Mutating an antibody Fv against a bacterial VOC domain-containing protein

Target, a VOC domain-containing protein: MIIKGFDHVSIIISDVEENLKFYRDILGFDVKMDFYDEGERARIIFLNMGNSMLELISPDDNPTFFEKRRWDDRKKGGVEHIAFLVEDVDKIYEYLKTKGIEFILGPLEFPDGKYGYFYGPEGVLLEIISWK

Starting Fv, numbered sequentially along each chain: VH: EVQLQESGPSLVKPSQTLSLTCSVTGDPFVVLQLSWIRKFPGNKLEYMGYINVFGSTSYHPSLKSRISITRDTSKNQHYLQLSSVTTEDTATYYCANFHLEYWGEGTLVTVSA VL: DIVLTQSPATLSVTPGDSVSLSCRASQSVYKDLHWYQQKSHESPRLLIKYANKLESGIPSRFSGSGSGTDFTLSINSVETEDFGMYFCQQRLLSPRTFGGGTKLEIK

Predicted starting complex, target first:
Amino acid sequence: MIIKGFDHVSIIISDVEENLKFYRDILGFDVKMDFYDEGERARIIFLNMGNSMLELISPDDNPTFFEKRRWDDRKKGGVEHIAFLVEDVDKIYEYLKTKGIEFILGPLEFPDGKYGYFYGPEGVLLEIISWK
Amino acid sequence: EVQLQESGPSLVKPSQTLSLTCSVTGDPFVVLQLSWIRKFPGNKLEYMGYINVFGSTSYHPSLKSRISITRDTSKNQHYLQLSSVTTEDTATYYCANFHLEYWGEGTLVTVSA
Amino acid sequence: DIVLTQSPATLSVTPGDSVSLSCRASQSVYKDLHWYQQKSHESPRLLIKYANKLESGIPSRFSGSGSGTDFTLSINSVETEDFGMYFCQQRLLSPRTFGGGTKLEIK
């Protein structure tokens, strides 16, 4: 059996409108699916990211809080961040600034490229990165 | 002030590839995320597709095998290619930003022998 | 595909009349429904976004209402400059789709 690649990552959200404004409207990710799953008692949204997807799950029993994950806190296990590949980190950084999104780190260079970190809705840690 | 302008041939023969350019001025970021729309005779609008800030595309399923949307952000330009055209592809072609707030003037492309 | 059905296809009115244009979606689009005007020889112009939010620079005689599947564009006291085509558009799901349009014409 062969794994053919990465398909999607899922995040639990509470505010669908806020998340769609961010991922669909600001970042331009296409909504591939948007349906209510009776078994999960949740609204399920799949955003197209080219060869992969981001899944948004909005349960009927919404989460009561979201804790922002610090990029420098190595004592918390689990998924640290989701990264997006870009052609030009500086240009995307300036774009995101015009949309009111401030970076918490970067843009910064490293030997093989450039990167920066910011928060998505409800405290999800996000990165943009480009490779030389 | 944001301005978008389509350019390309006004007449294309069947089976050829339709190629259009959208040039953007007045904002350094609108070029990151643009859409193509066409209006058929009879006033029907079709959203053809777009390219997002990451360079990923989304195409109308009926066009997916024939359409290509690309860009050159250093030239502030987007490009539409539609291959294997027929007379049914005769339309006015528009580029617009992602939210369809800014539209080009449109360019009529006639597909005829 | 989400089909948007606009009615009527043509609406003939006298300047000063108030009118309502209908757009019905084949499935819920929540409030992700947008209205455009296109006059002869012009590009489409955004009037209303997200069902009821008036775009900057659009006269206040235009308004939008509805959610889910049934939406209305209203024009209070039609002016001569308002004649032309009106389209609804949804952006909730790919492919993004337009309605078939309503032609607003002078009686």
């Amino acid at each position: 059996m062969i794994i053919k690649g990465f398909d999607h990552v899922s995040i639990i959200i509470s505010d669908v409108e806020e998340n769609l404004k961010f991922y669909r409207d600001i970042l331009g990710f296409d909504v591939k699916m948007d349906f209510y799953d009776e078994g999960e008692r949740a609204r399920i949204i799949f955003l197209n990211m080219g060869n992969s997807m981001l899944e948004l799950i909005s349960p009927d029993d919404n989460p009561t809080f979201f804790e922002k994950r610090r990029w420098d806190d190595r004592k918390k296990g689990g998924v640290e961040h989701i990264a997006f590949l870009v052609e030009d980190v500086d240009k995307i950084y300036e774009y995101l600034k015009t949309k009111g999104i401030e970076f918490i780190l970067g843009p910064l260079e490293f030997p093989d490229g450039k990167y920066g970190y910011f928060y998505g809705p409800e405290g999800v840690l996000l990165e943009i990165i480009s490779w030389k | 002030e944001v301005q978008l302008q389509e350019s390309g041939p006004s007449l294309v023969k069947p089976s050829q590839t339709l190629s259009l350019t959208c040039s953007v001025t007045g904002d350094p970021f609108v070029v990151l995320q643009l859409s193509w729309i066409r209006k058929f005779p009879g006033n029907k609008l079709e959203y053809m597709g777009y390219i997002n800030v990451f360079g990923s595309t989304s195409y109308h399923p009926s066009l997916k095998s024939r359409i290509s949307i690309t860009r050159d952000t250093s030239k502030n330009q987007h490009y539409l290619q539609l291959s294997s055209v027929t007379t049914e592809d005769t339309a006015t072609y528009y580029c617009a930003n992602f939210h369809l707030e800014y539209w080009g003037e449109g360019t009529l492309v006639t597909v005829s022998a | 595909d989400i089909v948007l059905t606009q009615s009527p296809a043509t609406l003939s009115v006298t300047p000063g009349d108030s009118v309502s244009l209908s757009c019905r979606a084949s499935q819920s689009v929540y409030k992700d429904l947008h209205w455009y005007q296109q006059k002869s020889h012009e590009s489409p112009r955004l009037l209303i976004k997200y069902a009821n939010k008036l775009e900057s620079g659009i006269p206040s005689r235009f308004s939008g209402s509805g959610s889910g599947t049934d939406f209305t564009l209203s024009i209070n006291s039609v002016e001569t400059e308002d004649f032309g085509m009106y389209f609804c558009q949804q952006r909730l799901l790919s492919p993004r789709t337009f309605g078939g349009g309503t032609k607003l014409e002078i009686k």

Every structure and change in binding described here is predicted, and none is measured.

1. Q: What happens with heavy-chain F98L and light-chain Y30K? A: The mutant scores level with the starting Fv, which remains the running best. In CDR-H3, Phe98 rests against target Arg24, Asp25 and Gly28, which the smaller leucine only grazes. In CDR-L1, Lys30 lies against target Arg43 as the tyrosine did, but brings a like charge. Neither apparent drawback shows in the outcome.

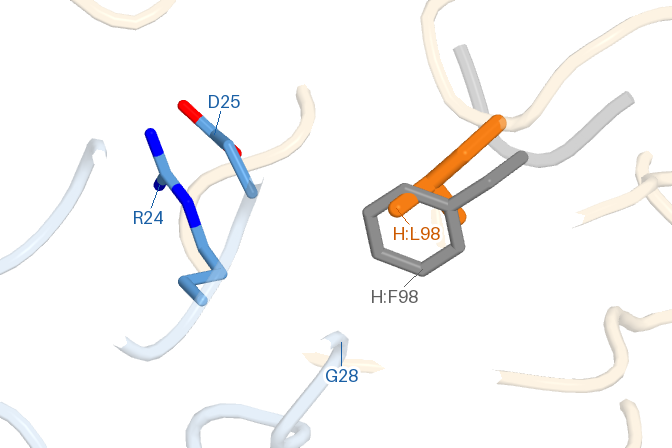
Heavy-chain F98L beside target Arg24, Asp25 and Gly28, with the old side chain gray, the new one orange and the target's residues blue. The close-ups each come from a single predicted structure, whose polar contacts are dashed; the text follows the consensus of the predictions, so the two can differ.

2. Q: How does heavy-chain F98Y fare alone? A: It is predicted to leave the stability of the complex about unchanged, and is not kept. Tyrosine preserves the ring's contacts and adds a hydrogen bond to the backbone of target Arg24. That bond may only repay the cost of taking the hydroxyl out of water.

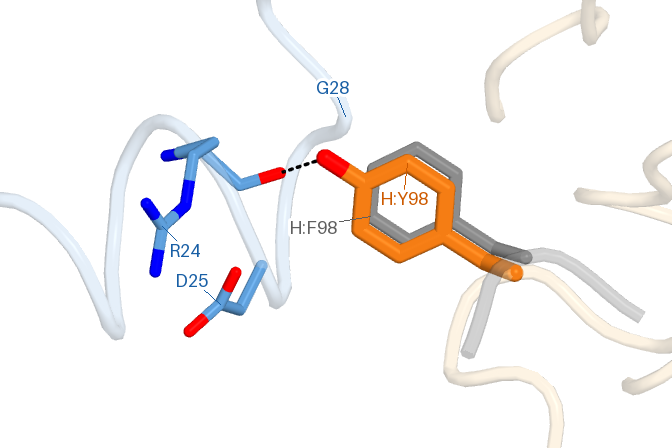
Heavy-chain F98Y with target Arg24, Asp25 and Gly28.

3. Q: What if heavy-chain F98Y comes with light-chain L92H? A: The pair is predicted to stabilize the complex and becomes the running best. Tyr98 again bonds to the target's Arg24 backbone. In CDR-L3, Leu92 hardly reaches the target, whereas histidine hydrogen-bonds to target Arg24 and Asp34. Since F98Y alone was neutral, the gain seems to need histidine, a plausible fit for these charged neighbours.

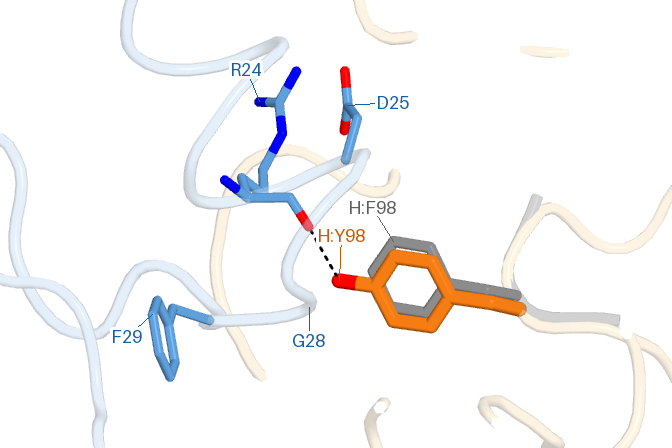
Heavy-chain F98Y with target Arg24, Asp25, Gly28 and Phe29.

4. Q: What is the effect of heavy-chain Y98L with light-chain H92L? A: This mutant scores about even with the running best, which stays. Both leucines merely brush the target, giving up the hydrogen bonds of Tyr98 and His92, while light-chain Arg91 gains one to the target's Arg24 backbone. The contacts do not readily explain the tie, which casts some doubt on how much His92 contributes.

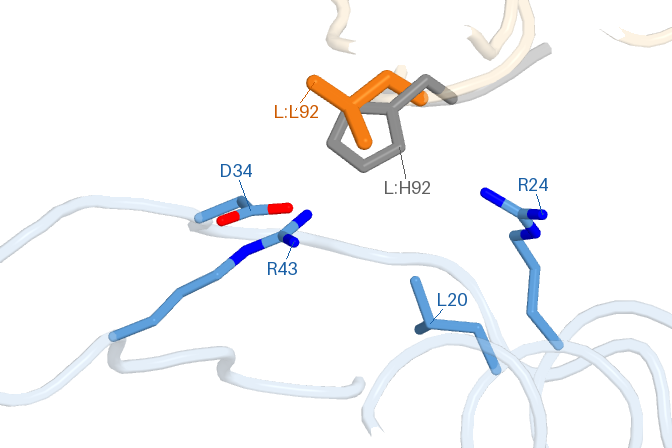
Light-chain H92L among target Leu20, Arg24, Asp34 and Arg43.

5. Q: What does light-chain D32Y do in CDR-L1? A: It is predicted to stabilize the complex and is carried forward. Asp32 forms a salt bridge with target Arg24 but also sits near the negative Asp25. Tyrosine lies against Glu17, Leu20 and Arg24 on the target's helix and hydrogen-bonds to Glu17. Broader packing and relief from repulsion apparently outweigh the lost salt bridge.

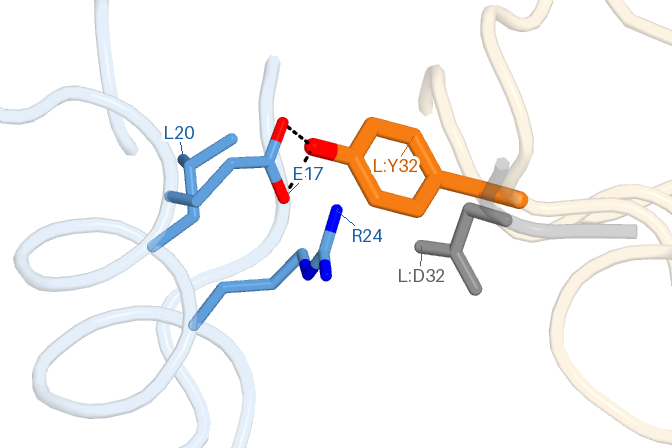
Light-chain D32Y with target Glu17, Leu20 and Arg24.

6. Q: How do heavy-chain V53T and light-chain Y30E compare with the running best? A: Together they score below it and are dropped. In CDR-H2, Val53 nestles against target Leu27, Ile92 and Tyr95; threonine trades the Leu27 packing for a backbone hydrogen bond. Glu30 forms a salt bridge with target Arg43 but approaches Asp34. Either a hydroxyl in a hydrophobic patch or repulsion between acids could be responsible.

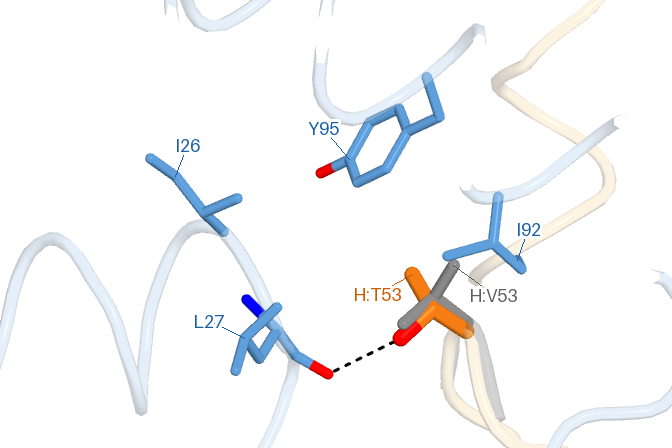
Heavy-chain V53T with target Ile26, Leu27, Ile92 and Tyr95.

7. Q: What follows from light-chain H92L and S94G? A: They are predicted to destabilize the complex greatly, so neither is kept. Leu92 still touches target Asp34 but cannot hydrogen-bond to it. Gly94 keeps the backbone pairing with target Val31, yet loses serine's hydrogen bond and packing with Asp30, and may loosen the loop. H92L was tolerated in mutant 4, which points tentatively to the glycine, though the background differs.

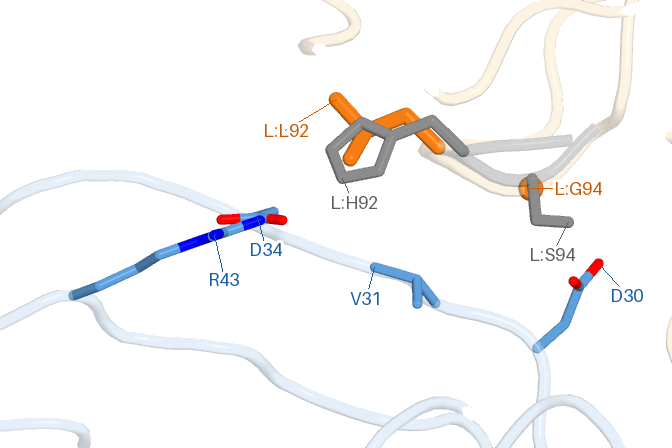
Light-chain H92L and S94G with target Asp30, Val31, Asp34 and Arg43.

8. Q: What about heavy-chain L32I and F54Y? A: The mutant scores far below the running best and is set aside. In CDR-H1, Leu32 contacts target Lys91, Ile92 and Tyr95, while isoleucine, branching closer to the backbone, retains only Tyr95. Tyr54 occupies the same hydrophobic pocket as phenylalanine, formed by target Leu27, Phe29, Phe84 and Val86, but its hydroxyl finds no target partner. Both changes could be costly.

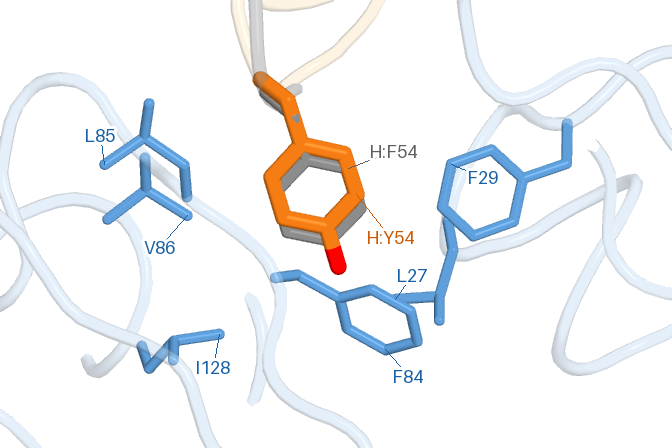
Heavy-chain F54Y among target Leu27, Phe29, Phe84, Leu85, Val86 and Ile128.

9. Q: Where do heavy-chain H99N and light-chain Y30R lead? A: This mutant scores above the running best and replaces it. Asn99 keeps histidine's hydrogen bond to the backbone of target Asp25, with less packing. Arg30 gives up tyrosine's hydrogen bond to target Arg43 and, despite the like charge there, reaches Asp34 for a salt bridge that lysine did not form in mutant 1. Light-chain Tyr32 now bonds to target Arg43. The salt bridge may help, but neither mutation is tested alone.

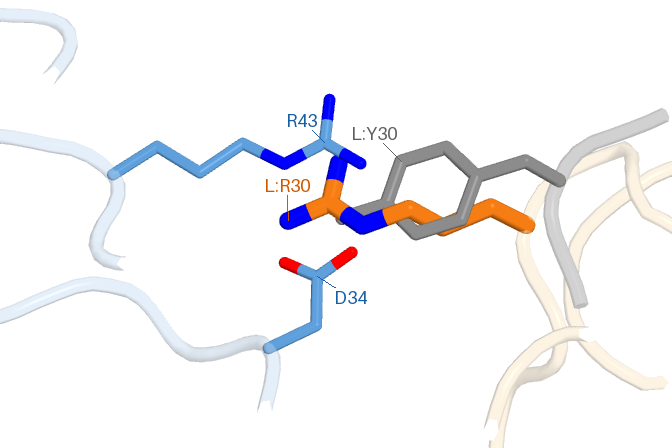
Light-chain Y30R with target Asp34 and Arg43.

10. Q: What comes of heavy-chain F54L with light-chain R30Q? A: The combination is predicted to destabilize the complex and is discarded. Leu54 still meets target Phe29 and Phe84 but no longer Leu27 or Val86. Gln30 hydrogen-bonds to target Arg43 and has no charge to pair with Asp34. A partly empty pocket and the missing salt bridge are both plausible causes.

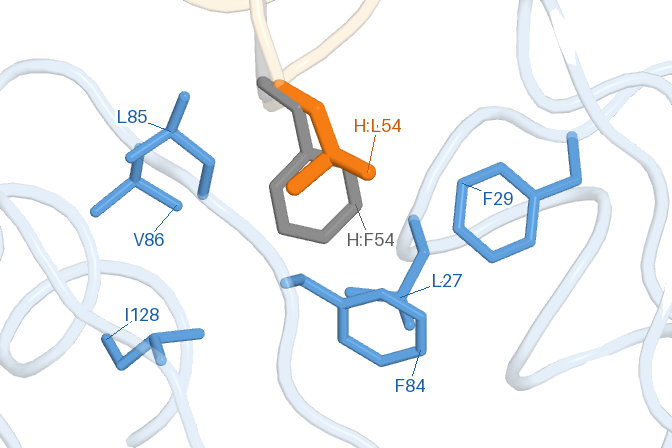
Heavy-chain F54L among target Leu27, Phe29, Phe84, Leu85, Val86 and Ile128.

11. Q: How does the complex respond to heavy-chain S56D in CDR-H2? A: The mutation is predicted to destabilize it, so serine stays. Ser56 skims the target loop at Met49 and Gly50, and aspartate presses against Gly50 without forming a salt bridge or hydrogen bond. Partly shielding an unpaired charge from water probably costs more than the extra contact returns.

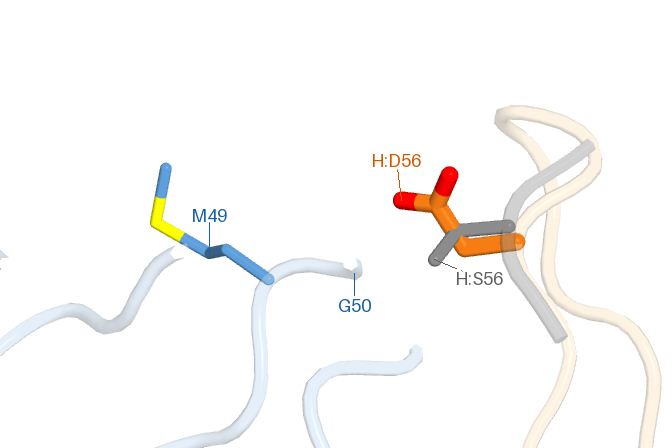
Heavy-chain S56D beside target Met49 and Gly50.

12. Q: What happens when heavy-chain Y98D joins light-chain Y32L? A: A large destabilization is predicted, and both tyrosines are retained. Tyr98 covers target Asp25 and Gly28 and bonds to the backbone of Arg24 and Asp30; aspartate scarcely reaches even Asp25. Leu32 touches only target Arg24, losing the packing on Glu17 and Leu20 and the bonds to Glu17 and Arg43. Since leucine was tolerated at heavy-chain 98, the likelier causes are the new negative charge and the loss of Tyr32.

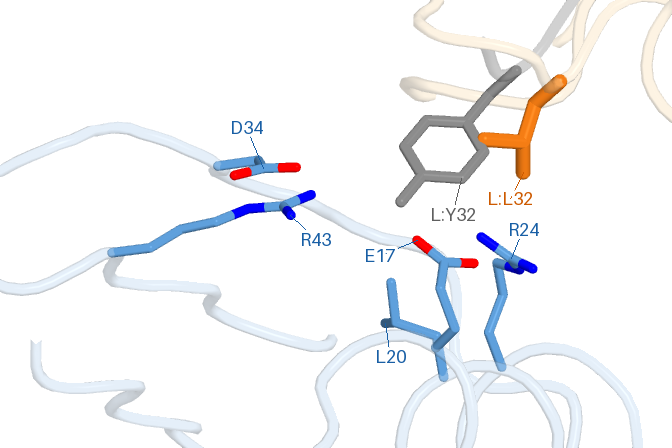
Light-chain Y32L with target Glu17, Leu20, Arg24, Asp34 and Arg43.

13. Q: What does heavy-chain S56T do? A: It scores on a par with the running best and is not adopted. Like serine, threonine makes only glancing contact with target Met49 and Gly50. This supports the idea that aspartate's charge, more than its size, was the trouble in mutant 11.

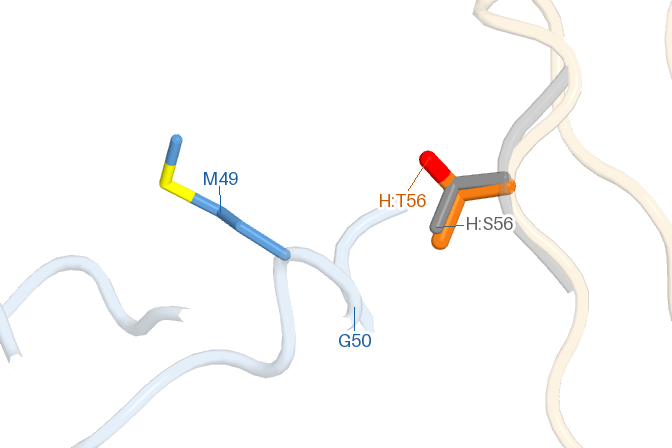
Heavy-chain S56T beside target Met49 and Gly50.

14. Q: How do heavy-chain V31I and light-chain R30A fare? A: They score below the running best and are left behind. Val31 has no lasting contact with the target, and isoleucine only brushes target Lys91. Ala30 is too short to reach target Asp34 or Arg43, and light-chain Tyr32 also loses its bond to Arg43. Removing the arginine looks the likelier cause, although it is not isolated.

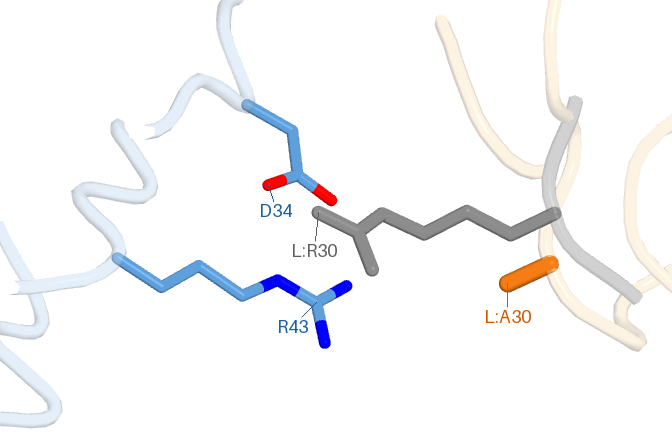
Light-chain R30A with target Asp34 and Arg43.

15. Q: What is the result of heavy-chain Y50V and S56G? A: The pair is predicted to destabilize the complex and is not kept. In CDR-H2, Tyr50 lies against target Asp30 and hydrogen-bonds to its backbone, whereas valine hardly reaches it. Gly56 gives up only a faint contact with target Met49. The lost ring is the more visible change, but glycine's flexibility could also matter.

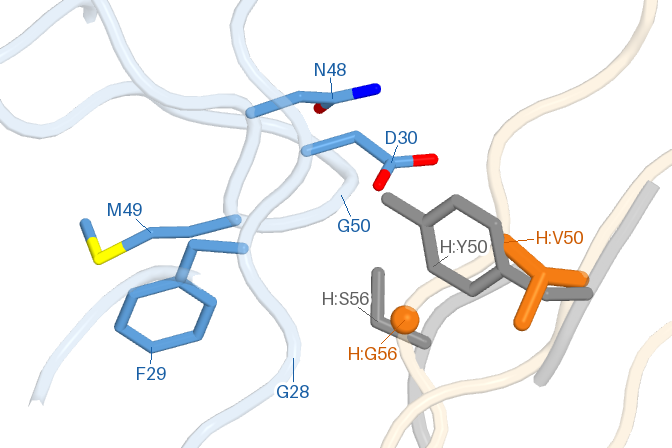
Heavy-chain Y50V and S56G with target Gly28, Phe29, Asp30, Asn48, Met49 and Gly50.

16. Q: And heavy-chain Y50T with F54V? A: This mutant scores far below the running best, which stands. Thr50, like valine, falls short of a firm contact with target Asp30. Val54 touches only Phe29 in the target's pocket, and heavy-chain Tyr98 loses its backbone bond to target Arg24. Shrinking two neighbouring aromatic side chains probably leaves gaps that new hydrogen bonds elsewhere cannot offset.

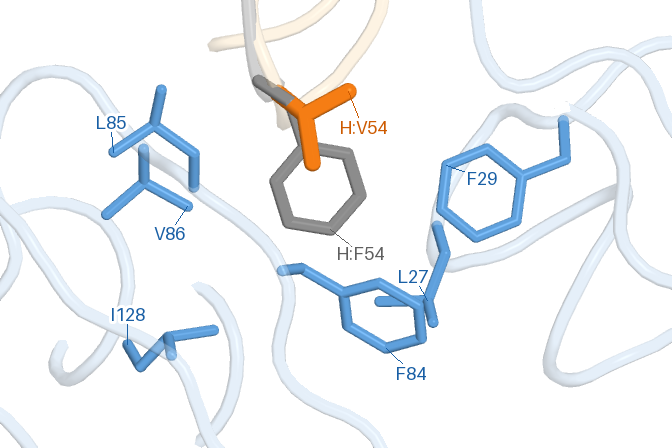
Heavy-chain F54V among target Leu27, Phe29, Phe84, Leu85, Val86 and Ile128.

17. Q: What do heavy-chain V53L and light-chain L93N bring? A: They are predicted to stabilize the complex and become the running best. Leu53 meets the same target residues as valine, Leu27, Ile92 and Tyr95, and may fill that patch more fully. Asn93 exchanges leucine's packing on target Met33 for a hydrogen bond to the Asp34 backbone. Light-chain His92 also gains bonds to Asp34, while Ser94 loses its bond to target Asp30. The credit cannot be divided between the two mutations.

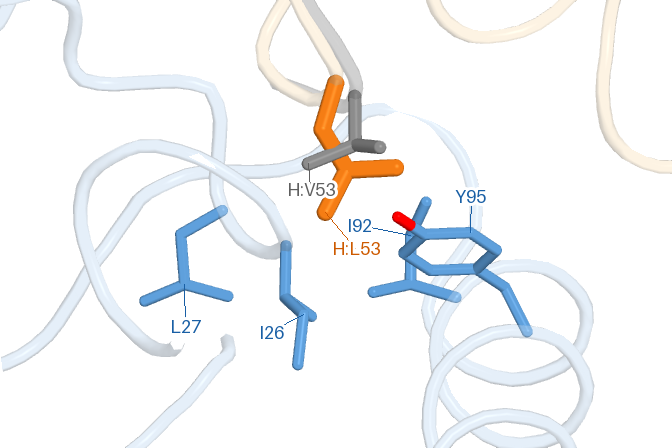
Heavy-chain V53L with target Ile26, Leu27, Ile92 and Tyr95.

Mutant 17 is the best overall, scoring far above the starting Fv with a confidently predicted interface. It carries heavy-chain V53L, F98Y and H99N, and light-chain Y30R, D32Y, L92H and L93N.

Its sequence: VH: EVQLQESGPSLVKPSQTLSLTCSVTGDPFVVLQLSWIRKFPGNKLEYMGYINLFGSTSYHPSLKSRISITRDTSKNQHYLQLSSVTTEDTATYYCANYNLEYWGEGTLVTVSA VL: DIVLTQSPATLSVTPGDSVSLSCRASQSVRKYLHWYQQKSHESPRLLIKYANKLESGIPSRFSGSGSGTDFTLSINSVETEDFGMYFCQQRHNSPRTFGGGTKLEIK

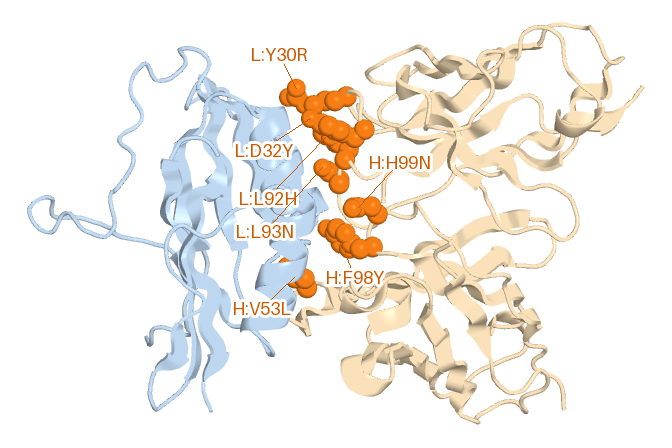
The whole final complex, with the target pale blue, the binder pale orange and the side chains that differ from the start as orange spheres.

On the target's hydrophobic side, the predictions favor close nonpolar packing: heavy-chain Phe54 in the pocket of target Leu27, Phe29, Phe84 and Val86, with heavy-chain Leu53 and Leu32 around target Tyr95. Near target Asp25 and Asp30, they favor keeping heavy-chain Tyr50 and light-chain Ser94, with an uncharged residue at heavy-chain 98 and a hydrogen-bonding one at 99.

On the charged side, the clearest predicted gain is light-chain Tyr32, spanning target Glu17 and Leu20. Around target Asp34, the favored set is light-chain Arg30, His92 and Asn93, offering a positive charge and hydrogen-bond donors, though each arrived alongside another mutation.

The predictions argue against aspartate at heavy-chain 56. Less certainly, because the mutations came in pairs, they disfavor acids at heavy-chain 98 and light-chain 30, added hydroxyls at heavy-chain 53 and 54, isoleucine at heavy-chain 32, and smaller side chains at heavy-chain 50 and 54 or light-chain 30, 32 and 94.